Q: The target is a CheW-like domain-containing protein from unclassified Nitrospirota.

Target sequence: MAESTFVQDAPAAEEASLGFCTFQIGGEFYGLDIVLVQEVIRSQKVFPVPTTPPYVLGVINLRGTIIPIVDIKRVLMQTPWRETPDTRLLILQQDQTLVGWAVDAVGDIAWLPVSRVEPFQTRRDEPGFKYVDRIGKVSEQTALALVDGPRLIADLRIRG

Starting nanobody, numbered sequentially along the chain: QVQLVETGGGLVQAGGSLRLSCAASGNTSNIFAMGWYRQAPGKQRELVAAILDTGWKFYADSVQGRFTISRDNAKNAVYLQMNSLTPEDTAVYFCNAATEAPGRPTIFLSYWGQGTQVTVSS

Structure prediction before any mutation:
């Protein structure tokens, strides 16, 4: 049957996009590549582990898997994280590495056209800004600081 | 190429329920996420719920606790159970699929259904 659909009224939106899980730290909006996210869970009791770096809050047991939890606010803003009712744990995986990031809130999933994602060049000396390498324009009024998740995960890995 | 077909929209009284269905066909092997967006007159299209290939489910704050997304992987179908509907839920609901672009695992292509009208009367 010949398709008489040579012209379509509503376009299939086939524009190339990047996907981000959005989250908040210290009132600022961030995005993390969605492919790294395994799940997002409510805060749980975190069990401290002696002699870990200050940004490691401890570990959780998630269905039999021990996962280190990182105070990502301390890493990005050098301000200690504080748990609230909105606190979420982003459970991330890159290759064989599982890690959790404690964040103040999780927002929407953002699918941004590649053209709305631009390199971010900063002259600031603050250590956390090396992990924000792009800006994502959600709208004319709203932008996300996009985190280099693979680099951050690798730099914060707990060595055995 | 992915084609999406929605069903289940309609008119319902406040407090009522509807179940939306969306079936994907065509080249479905690279679907990373499926979900529902909605657009009310004069508003921007907003994400309502999504389910990722990992099984993780996202819900907008406005629907959390009232809507449930689920997936049938064998049929490449996604469902949205909508309970406790209010007039603010009135919108055209669009099924969406995000597929991984060939050779570019962090690049996605979006496909959209034609939309199904949901009208919640007081």
């Amino acid at each position: 049957m010949a398709e008489s659909t040579f012209v379509q009224d509503a376009p299939a939106a086939e524009e190339a996009s990047l996907g981000f899980c959005t989250f908040q730290i210290g009132g600022e909006f961030y995005g993390l590549d969605i492919v790294l996210v395994q799940e997002v869970i409510r805060s749980q009791k975190v069990f401290p582990v002696p002699t870990t770096p200050p940004y490691v809050l401890g570990v959780i047991n998630l269905r039999g898997t021990i996962i280190p939890i990182v105070d990502i606010k301390r890493v990005l803003m050098q301000t200690p994280w504080r748990e609230t009712p909105d606190t979420r744990l982003l459970i991330l995986q890159q290759d064989q590495t599982l890690v959790g990031w404690a964040v103040d809130a999780v927002g929407d999933i953002a699918w941004l056209p590649v053209s709305r994602v631009e390199p971010f060049q900063t002259r600031r000396d603050e250590p956390g800004f090396k992990y924000v390498d792009r800006i994502g324009k959600v709208s004319e009024q709203t932008a996300l600081a996009l985190v280099d998740g693979p680099r951050l995960i690798a730099d914060l890995r707990i060595r055995g | 190429q992915v084609q999406l077909v929605e069903t289940g929209g309609g008119l319902v009284q406040a407090g009522g329920s509807l179940r939306l269905s969306c079936a994907a066909s065509g080249n479905t092997s690279n679907i990373f996420a499926m979900g529902w967006y909605r657009q009310a007159p004069g508003k921007q299209r907003e994400l309502v719920a999504a389910i990722l290939d990992t099984g993780w489910k996202f819900y907008a704050d406005s629907v959390q606790g009232r809507f449930t997304i689920s997936r049938d992987n064998a049929k490449n179908a996604v469902y949205l159970q909508m309970n406790s509907l209010t007039p603010e839920d009135t919108a055209v609901y669009f099924c969406n699929a995000a597929t991984e672009a060939p050779g570019r695992p962090t690049i996605f292509l979006s496909y959209w259904g034609q939309g199904t009208q949901v009208t919640v009367s007081s």

A: All structures and binding effects here are computed, not measured.

Q: P105->V with Y111->L, both in the nanobody's CDR3, would impair recognition of the target. True?

A: True, predicted recognition falls sharply. Originally P105 grazes target V35, and Y111 rests against target E14. The variant has no reliable pose, so whether proline's rigidity or tyrosine's ring matters more is unclear.

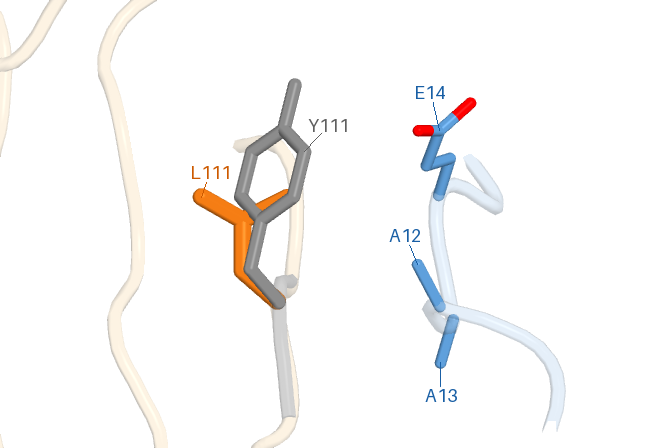
Y111->L laid onto the earlier pose near target A12, A13 and E14, with the old side chain gray, the new one orange and the target blue. Throughout, dashed lines are the polar contacts of just the one model drawn; the discussion ignores those that don't recur across predictions.

Q: Do W56->M and F58->Y in CDR2 leave binding unchanged?

A: No, predicted binding drops steeply. W56 covers target V37, E39, V40 and I109; methionine adds Q38 but loses I109. Position 58 goes from touching target G107, D108 and I109 to G107 alone. Losing tryptophan's broad face may be costly, but the mutations are not separated.

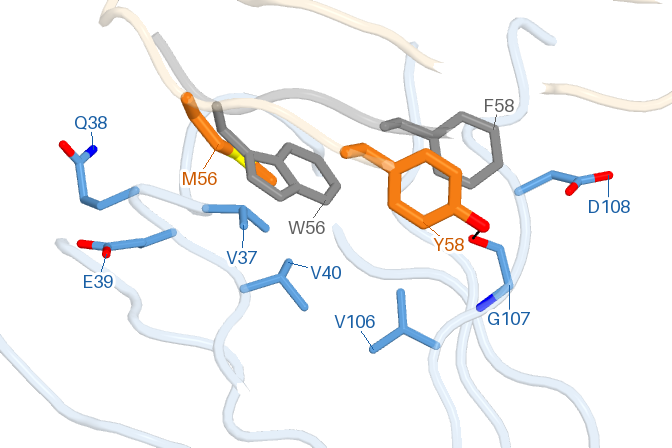
W56->M and F58->Y beside target V37 to V40, G107 and D108.

Q: Is the variant with A33->W, L52->V, T106->F and I107->P better, worse or the same?

A: Far worse, by prediction. Originally A33 in CDR1 meets target W111, and L52 in CDR2 meets target I34. In CDR3, T106 skims the target and I107 lies against its A16 and L18. Two added rings and a proline could disturb this fit, but no dependable pose shows how.

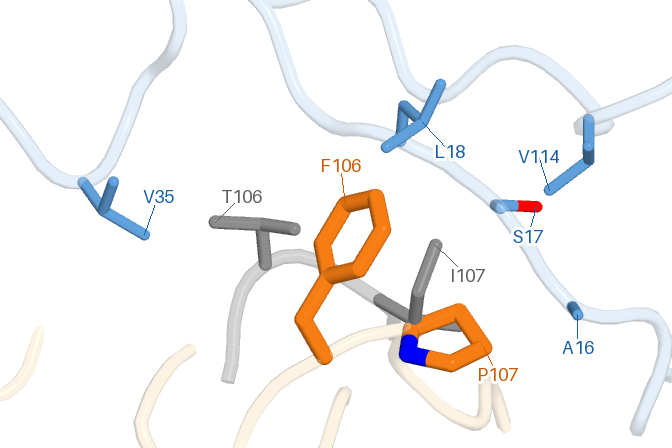
T106->F and I107->P laid onto the earlier pose near target A16, S17, L18 and V35.

Q: Should F58->L alone be considered a gain-of-binding mutation?

A: No, a large loss is predicted. Leucine keeps target D108 and I109 but gives up G107. It is still hydrophobic, which suggests that this stretch of strand prefers a flat ring to a branched chain.

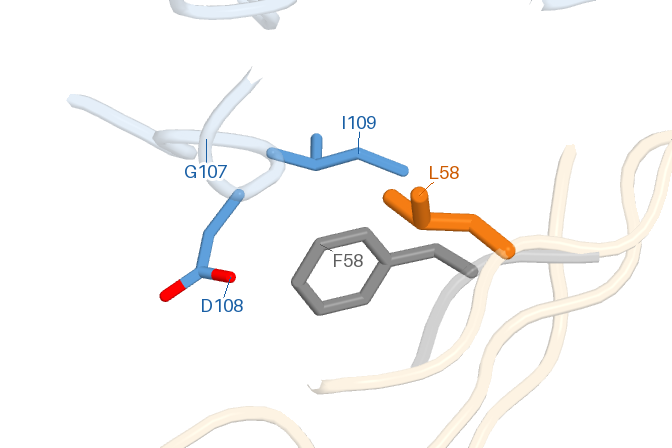
F58->L beside target G107, D108 and I109.

Q: Which label fits A50->K in CDR2: beneficial, detrimental or neutral?

A: Strongly detrimental in the prediction. Alanine just brushes target I109, and the lysine variant finds no convincing pose. A long, charged side chain probably lacks room beside this hydrophobic residue.

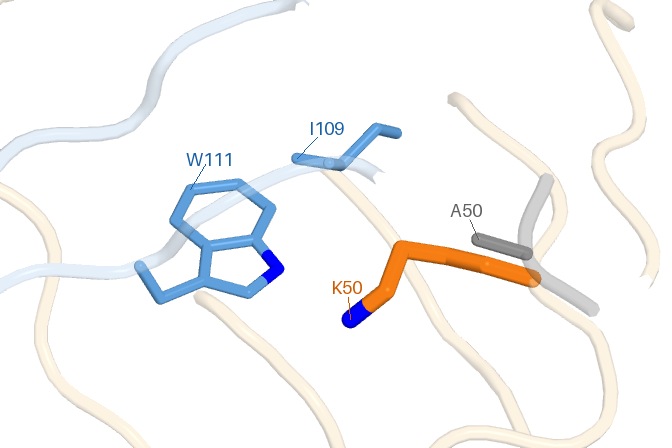
A50->K near target I109 and W111.

Q: A98->K in CDR3 would impair recognition. True?

A: Not true; predicted recognition improves, and this becomes the working design. Both residues contact target W111, but lysine could lay more carbon against the ring or attract it with its positive charge. Elsewhere, nanobody W112 gains a hydrogen bond to target E14, while nanobody Y111 leaves E14 and F108 leaves target G19.

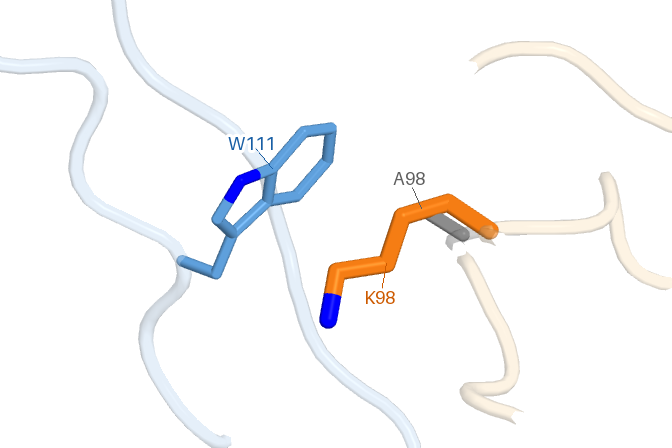
A98->K beside target W111.

Q: Do F32->I, L52->S, T106->F and S110->R together leave binding unchanged?

A: No, computed binding falls a long way. In the working design, F32 in CDR1 sits against target I34, V35 and W111, and L52 also meets I34; T106 and S110 make only glancing contact. Shrinking two hydrophobic residues may uncover that patch, though without a reliable pose no single mutation can be blamed.

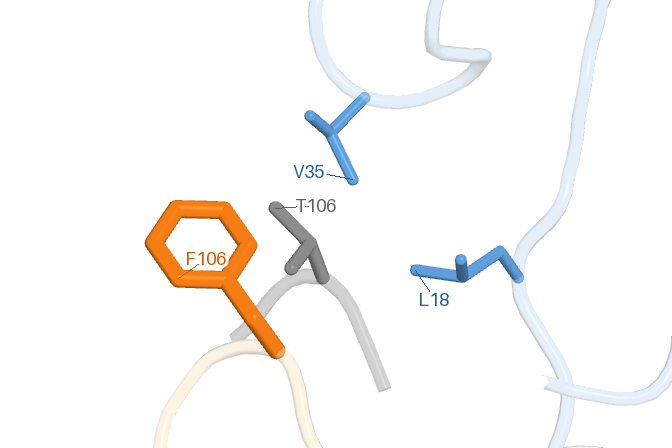
T106->F laid onto the earlier pose near target L18 and V35.

Q: Is F32->W better, worse or the same as the working design?

A: About the same in the prediction, so F32 stays. Tryptophan touches the same target I34, V35 and W111. Nanobody L52 gains target I109, but nanobody F108 loses target L18 and I34, so the larger ring seems to redistribute packing without improving it.

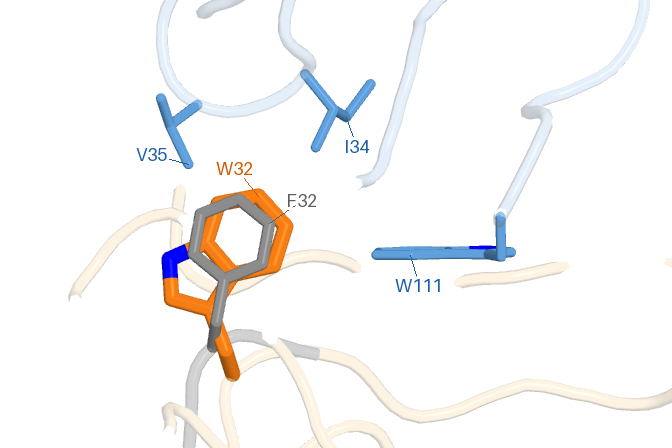
F32->W against target I34, V35 and W111.

Q: Does F58->G count as a gain-of-binding mutation?

A: No, it loses much of its predicted binding. Phenylalanine lies on target D108 and I109, whereas glycine holds no lasting contact. The pose shifts: nanobody T54 loses its hydrogen bond to target Q38, W56 leaves target V37, and I107 leaves target L18. The ring apparently helps position the whole nanobody.

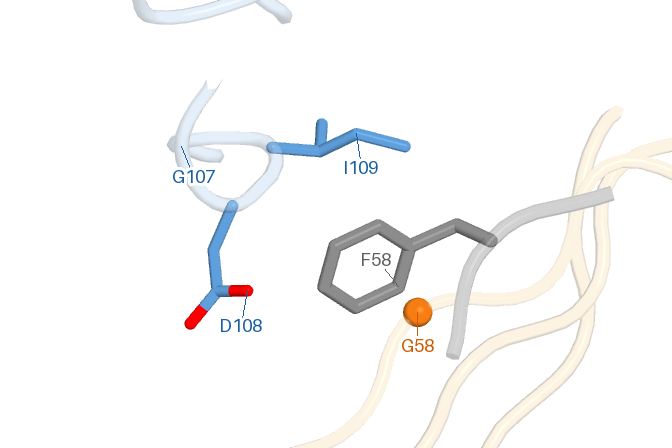
F58->G beside target G107, D108 and I109.

Q: Are D53->R and F58->Y in CDR2 beneficial, detrimental or neutral?

A: Beneficial by prediction, and both join the working design. Tyrosine keeps the packing on target D108 and I109, and its hydroxyl can supply the new hydrogen bond to D108. Position 53 makes no stable contact before or after, though its charge reversal could contribute. Tyrosine also appeared in the unfavorable pair with W56->M, so context seems to matter.

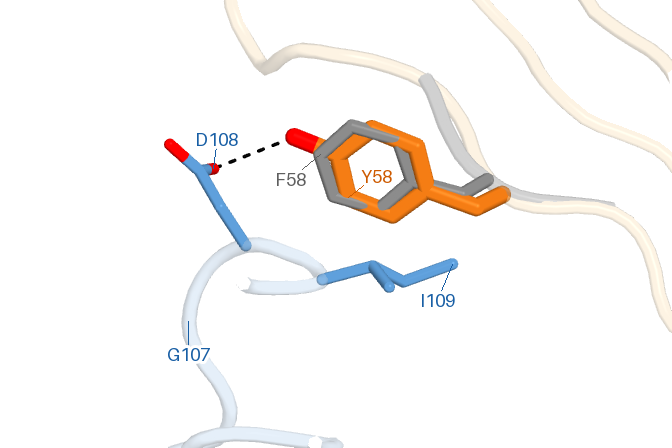
F58->Y beside target G107, D108 and I109.

Q: F32->P, A33->P, Y58->L and F108->H together would impair recognition. True?

A: True, the predicted impairment is severe. Beforehand, F32, A33 and CDR3's F108 all meet target W111, and Y58 bonds to target D108. Consecutive prolines could distort CDR1, histidine is more polar than phenylalanine, and leucine has no hydroxyl. No trustworthy pose emerges to distinguish these effects.

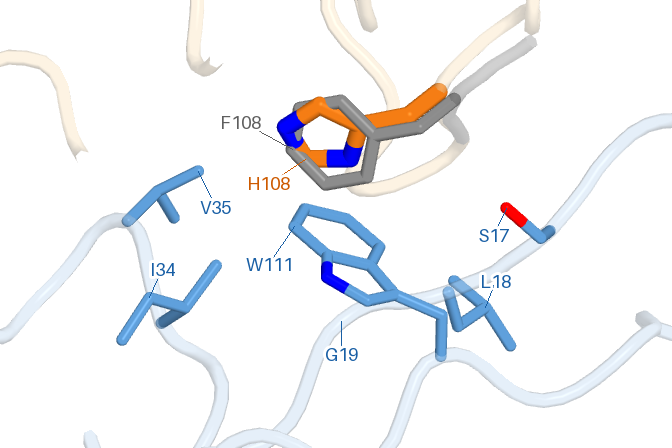
F108->H near target S17, L18, G19, I34, V35 and W111.

Q: Does I107->M in CDR3 leave binding unchanged?

A: Yes, essentially unchanged in the model, and it is not kept. Isoleucine presses on target L18, while methionine only skims target S17, L18 and V114. Close packing here appears to add little.

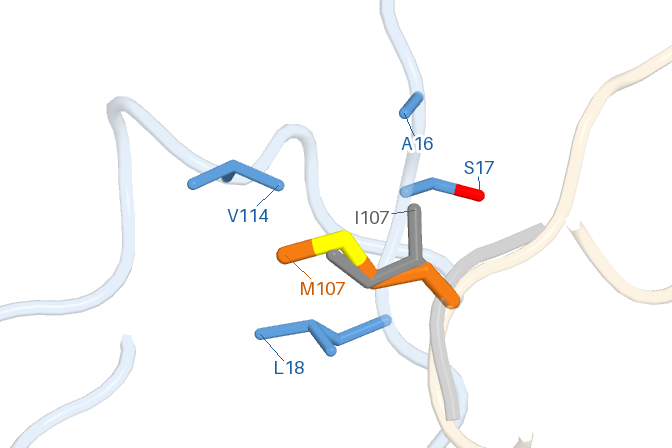
I107->M near target A16, S17, L18 and V114.

Q: Is the variant with Y58->F and F108->M better, worse or the same?

A: Worse, as predicted. Position 58 loses its hydrogen bond to target D108 and its contact with I109. Methionine keeps F108's backbone hydrogen bond to target S17 and its contact with W111, but loses L18, I34 and V35. Nanobody W56 picks up target I34, apparently too little to compensate. Either mutation could be responsible.

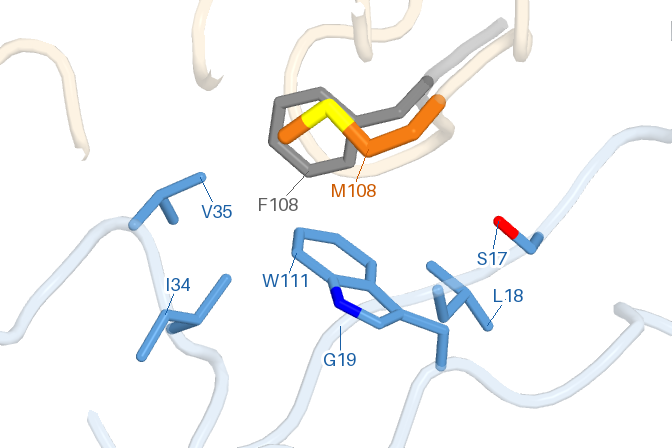
F108->M near target S17, L18, I34, V35 and W111.

Q: Do F32->Y, Y58->R, K98->W and F108->Y make a gain-of-binding variant?

A: No, predicted binding is much weaker. Both new tyrosines lose target V35, although Y32 bonds to the backbone of target I34. R58 trades target D108 for a backbone bond to G107, and W98 adds target P11 and S17 to W111. The framework gains contacts near the target's N-terminus, but nanobody T54 loses target Q38 and W56 loses target E39. The new contacts seem a poor exchange for the CDR2 fit.

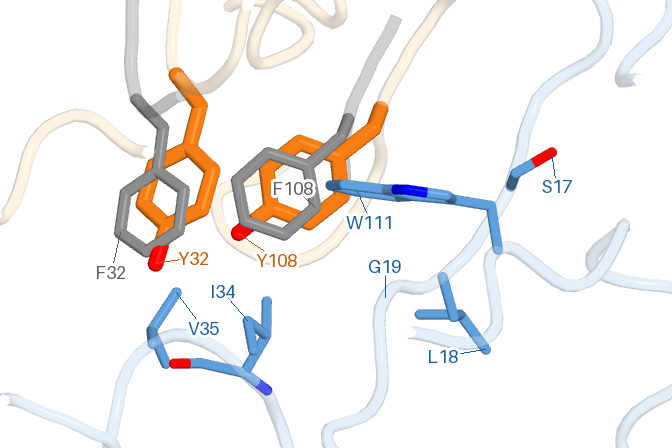
F108->Y and F32->Y near target S17, L18, I34, V35 and W111.

Q: Which label fits T54->N, A101->V, T106->N and I107->T: beneficial, detrimental or neutral?

A: Beneficial in the prediction, and all four are carried forward. T106 only skimmed the target. N106 forms a backbone-to-backbone hydrogen bond with target G19, further bonds to D33 and the backbones of G19 and I34, and rests on D33 and V35. Asparagine's amide both donates and accepts hydrogen bonds, which suits such a site.

N54 moves its hydrogen bond from the backbone of target Q38 to that of V37, T107 keeps target L18, and position 101 stays out of steady contact. Nanobody F108 exchanges target L18 and V35 for G19. The N106 network is the likeliest source of the gain, but it is not isolated.

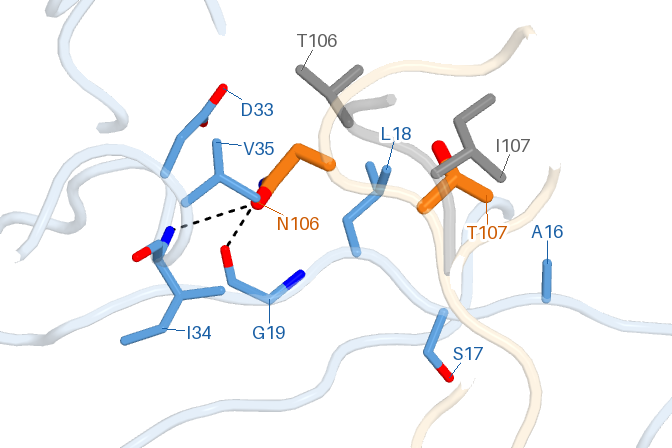
T106->N and I107->T near target S17, L18, G19, D33, I34 and V35.

Q: L109->K in CDR3 would impair recognition. True?

A: Not true; predicted recognition holds roughly steady, and leucine stays. It lies against target A16, whereas lysine merely brushes target E14 without a salt bridge. The position seems peripheral.

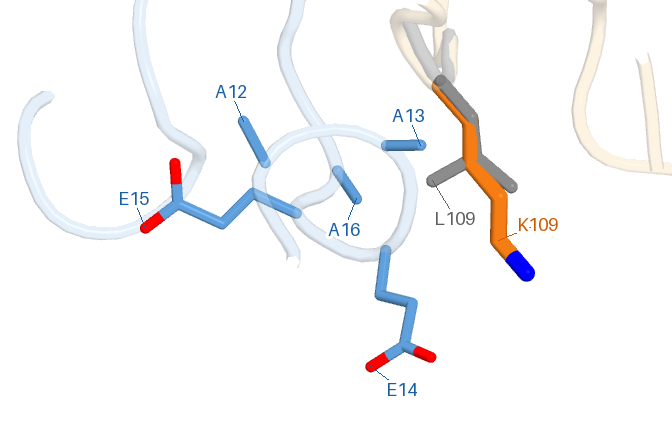
L109->K beside target A12 to A16.

Q: Do Y58->R and F108->L leave binding unchanged?

A: No, computed binding declines sharply. Arginine keeps target I109, forms a salt bridge with D108 and bonds to the backbone of G107. Leucine keeps target S17 and W111 but loses G19 and I34. Nanobody N106 also loses two bonds to the target backbone, and W56 leaves target E39. The salt bridge does not appear to offset removing both rings.

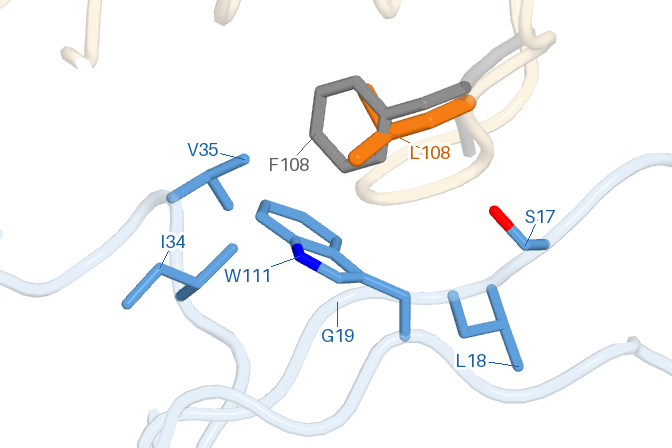
F108->L near target S17, G19, I34 and W111.

Q: Is the variant with L109->I and S110->A in CDR3 better, worse or the same?

A: About the same by prediction, so neither is kept. Isoleucine retains target A16 and adds A13, while position 110 shifts its faint contact from target A12 to A13 and E14. These conservative changes seem to matter little at this edge.

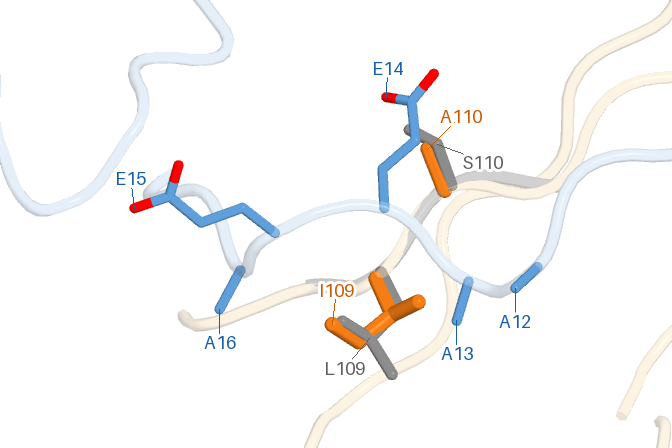
L109->I and S110->A beside target A12 to A16.

Q: Which design is best overall?

A: The one carrying D53->R, T54->N, F58->Y, A98->K, A101->V, T106->N and I107->T. It has a confidently modelled interface and is predicted to bind far better than the start.

Final sequence: QVQLVETGGGLVQAGGSLRLSCAASGNTSNIFAMGWYRQAPGKQRELVAAILRNGWKYYADSVQGRFTISRDNAKNAVYLQMNSLTPEDTAVYFCNAKTEVPGRPNTFLSYWGQGTQVTVSS

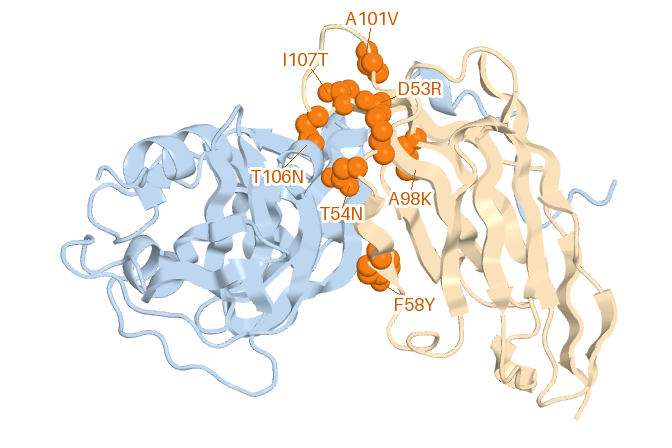
The final complex, with the target pale blue, the nanobody pale orange and the side chains that differ from the start as orange spheres.

Q: What does this target want from a binder?

A: The predictions favor aromatic cover for target I34, V35 and W111, supplied by nanobody F108 and by phenylalanine or tryptophan at 32, with A33, L52 and K98 alongside. In CDR2 they favor W56 across target V37 to V40 and I109, and a ring at 58, with tyrosine able to bond to target D108. Polar contacts complete the fit: nanobody N106 with target G19, D33 and I34, N54 with the backbone of target V37, and F108's backbone with target S17.

Nanobody positions 107, 109 and 110 tolerate some variation. The predictions argue against lysine at 50 and against leucine or glycine at 58. Every variant replacing W56 or F108 also fares worse, though always with other mutations present, so those rings are safest left in place.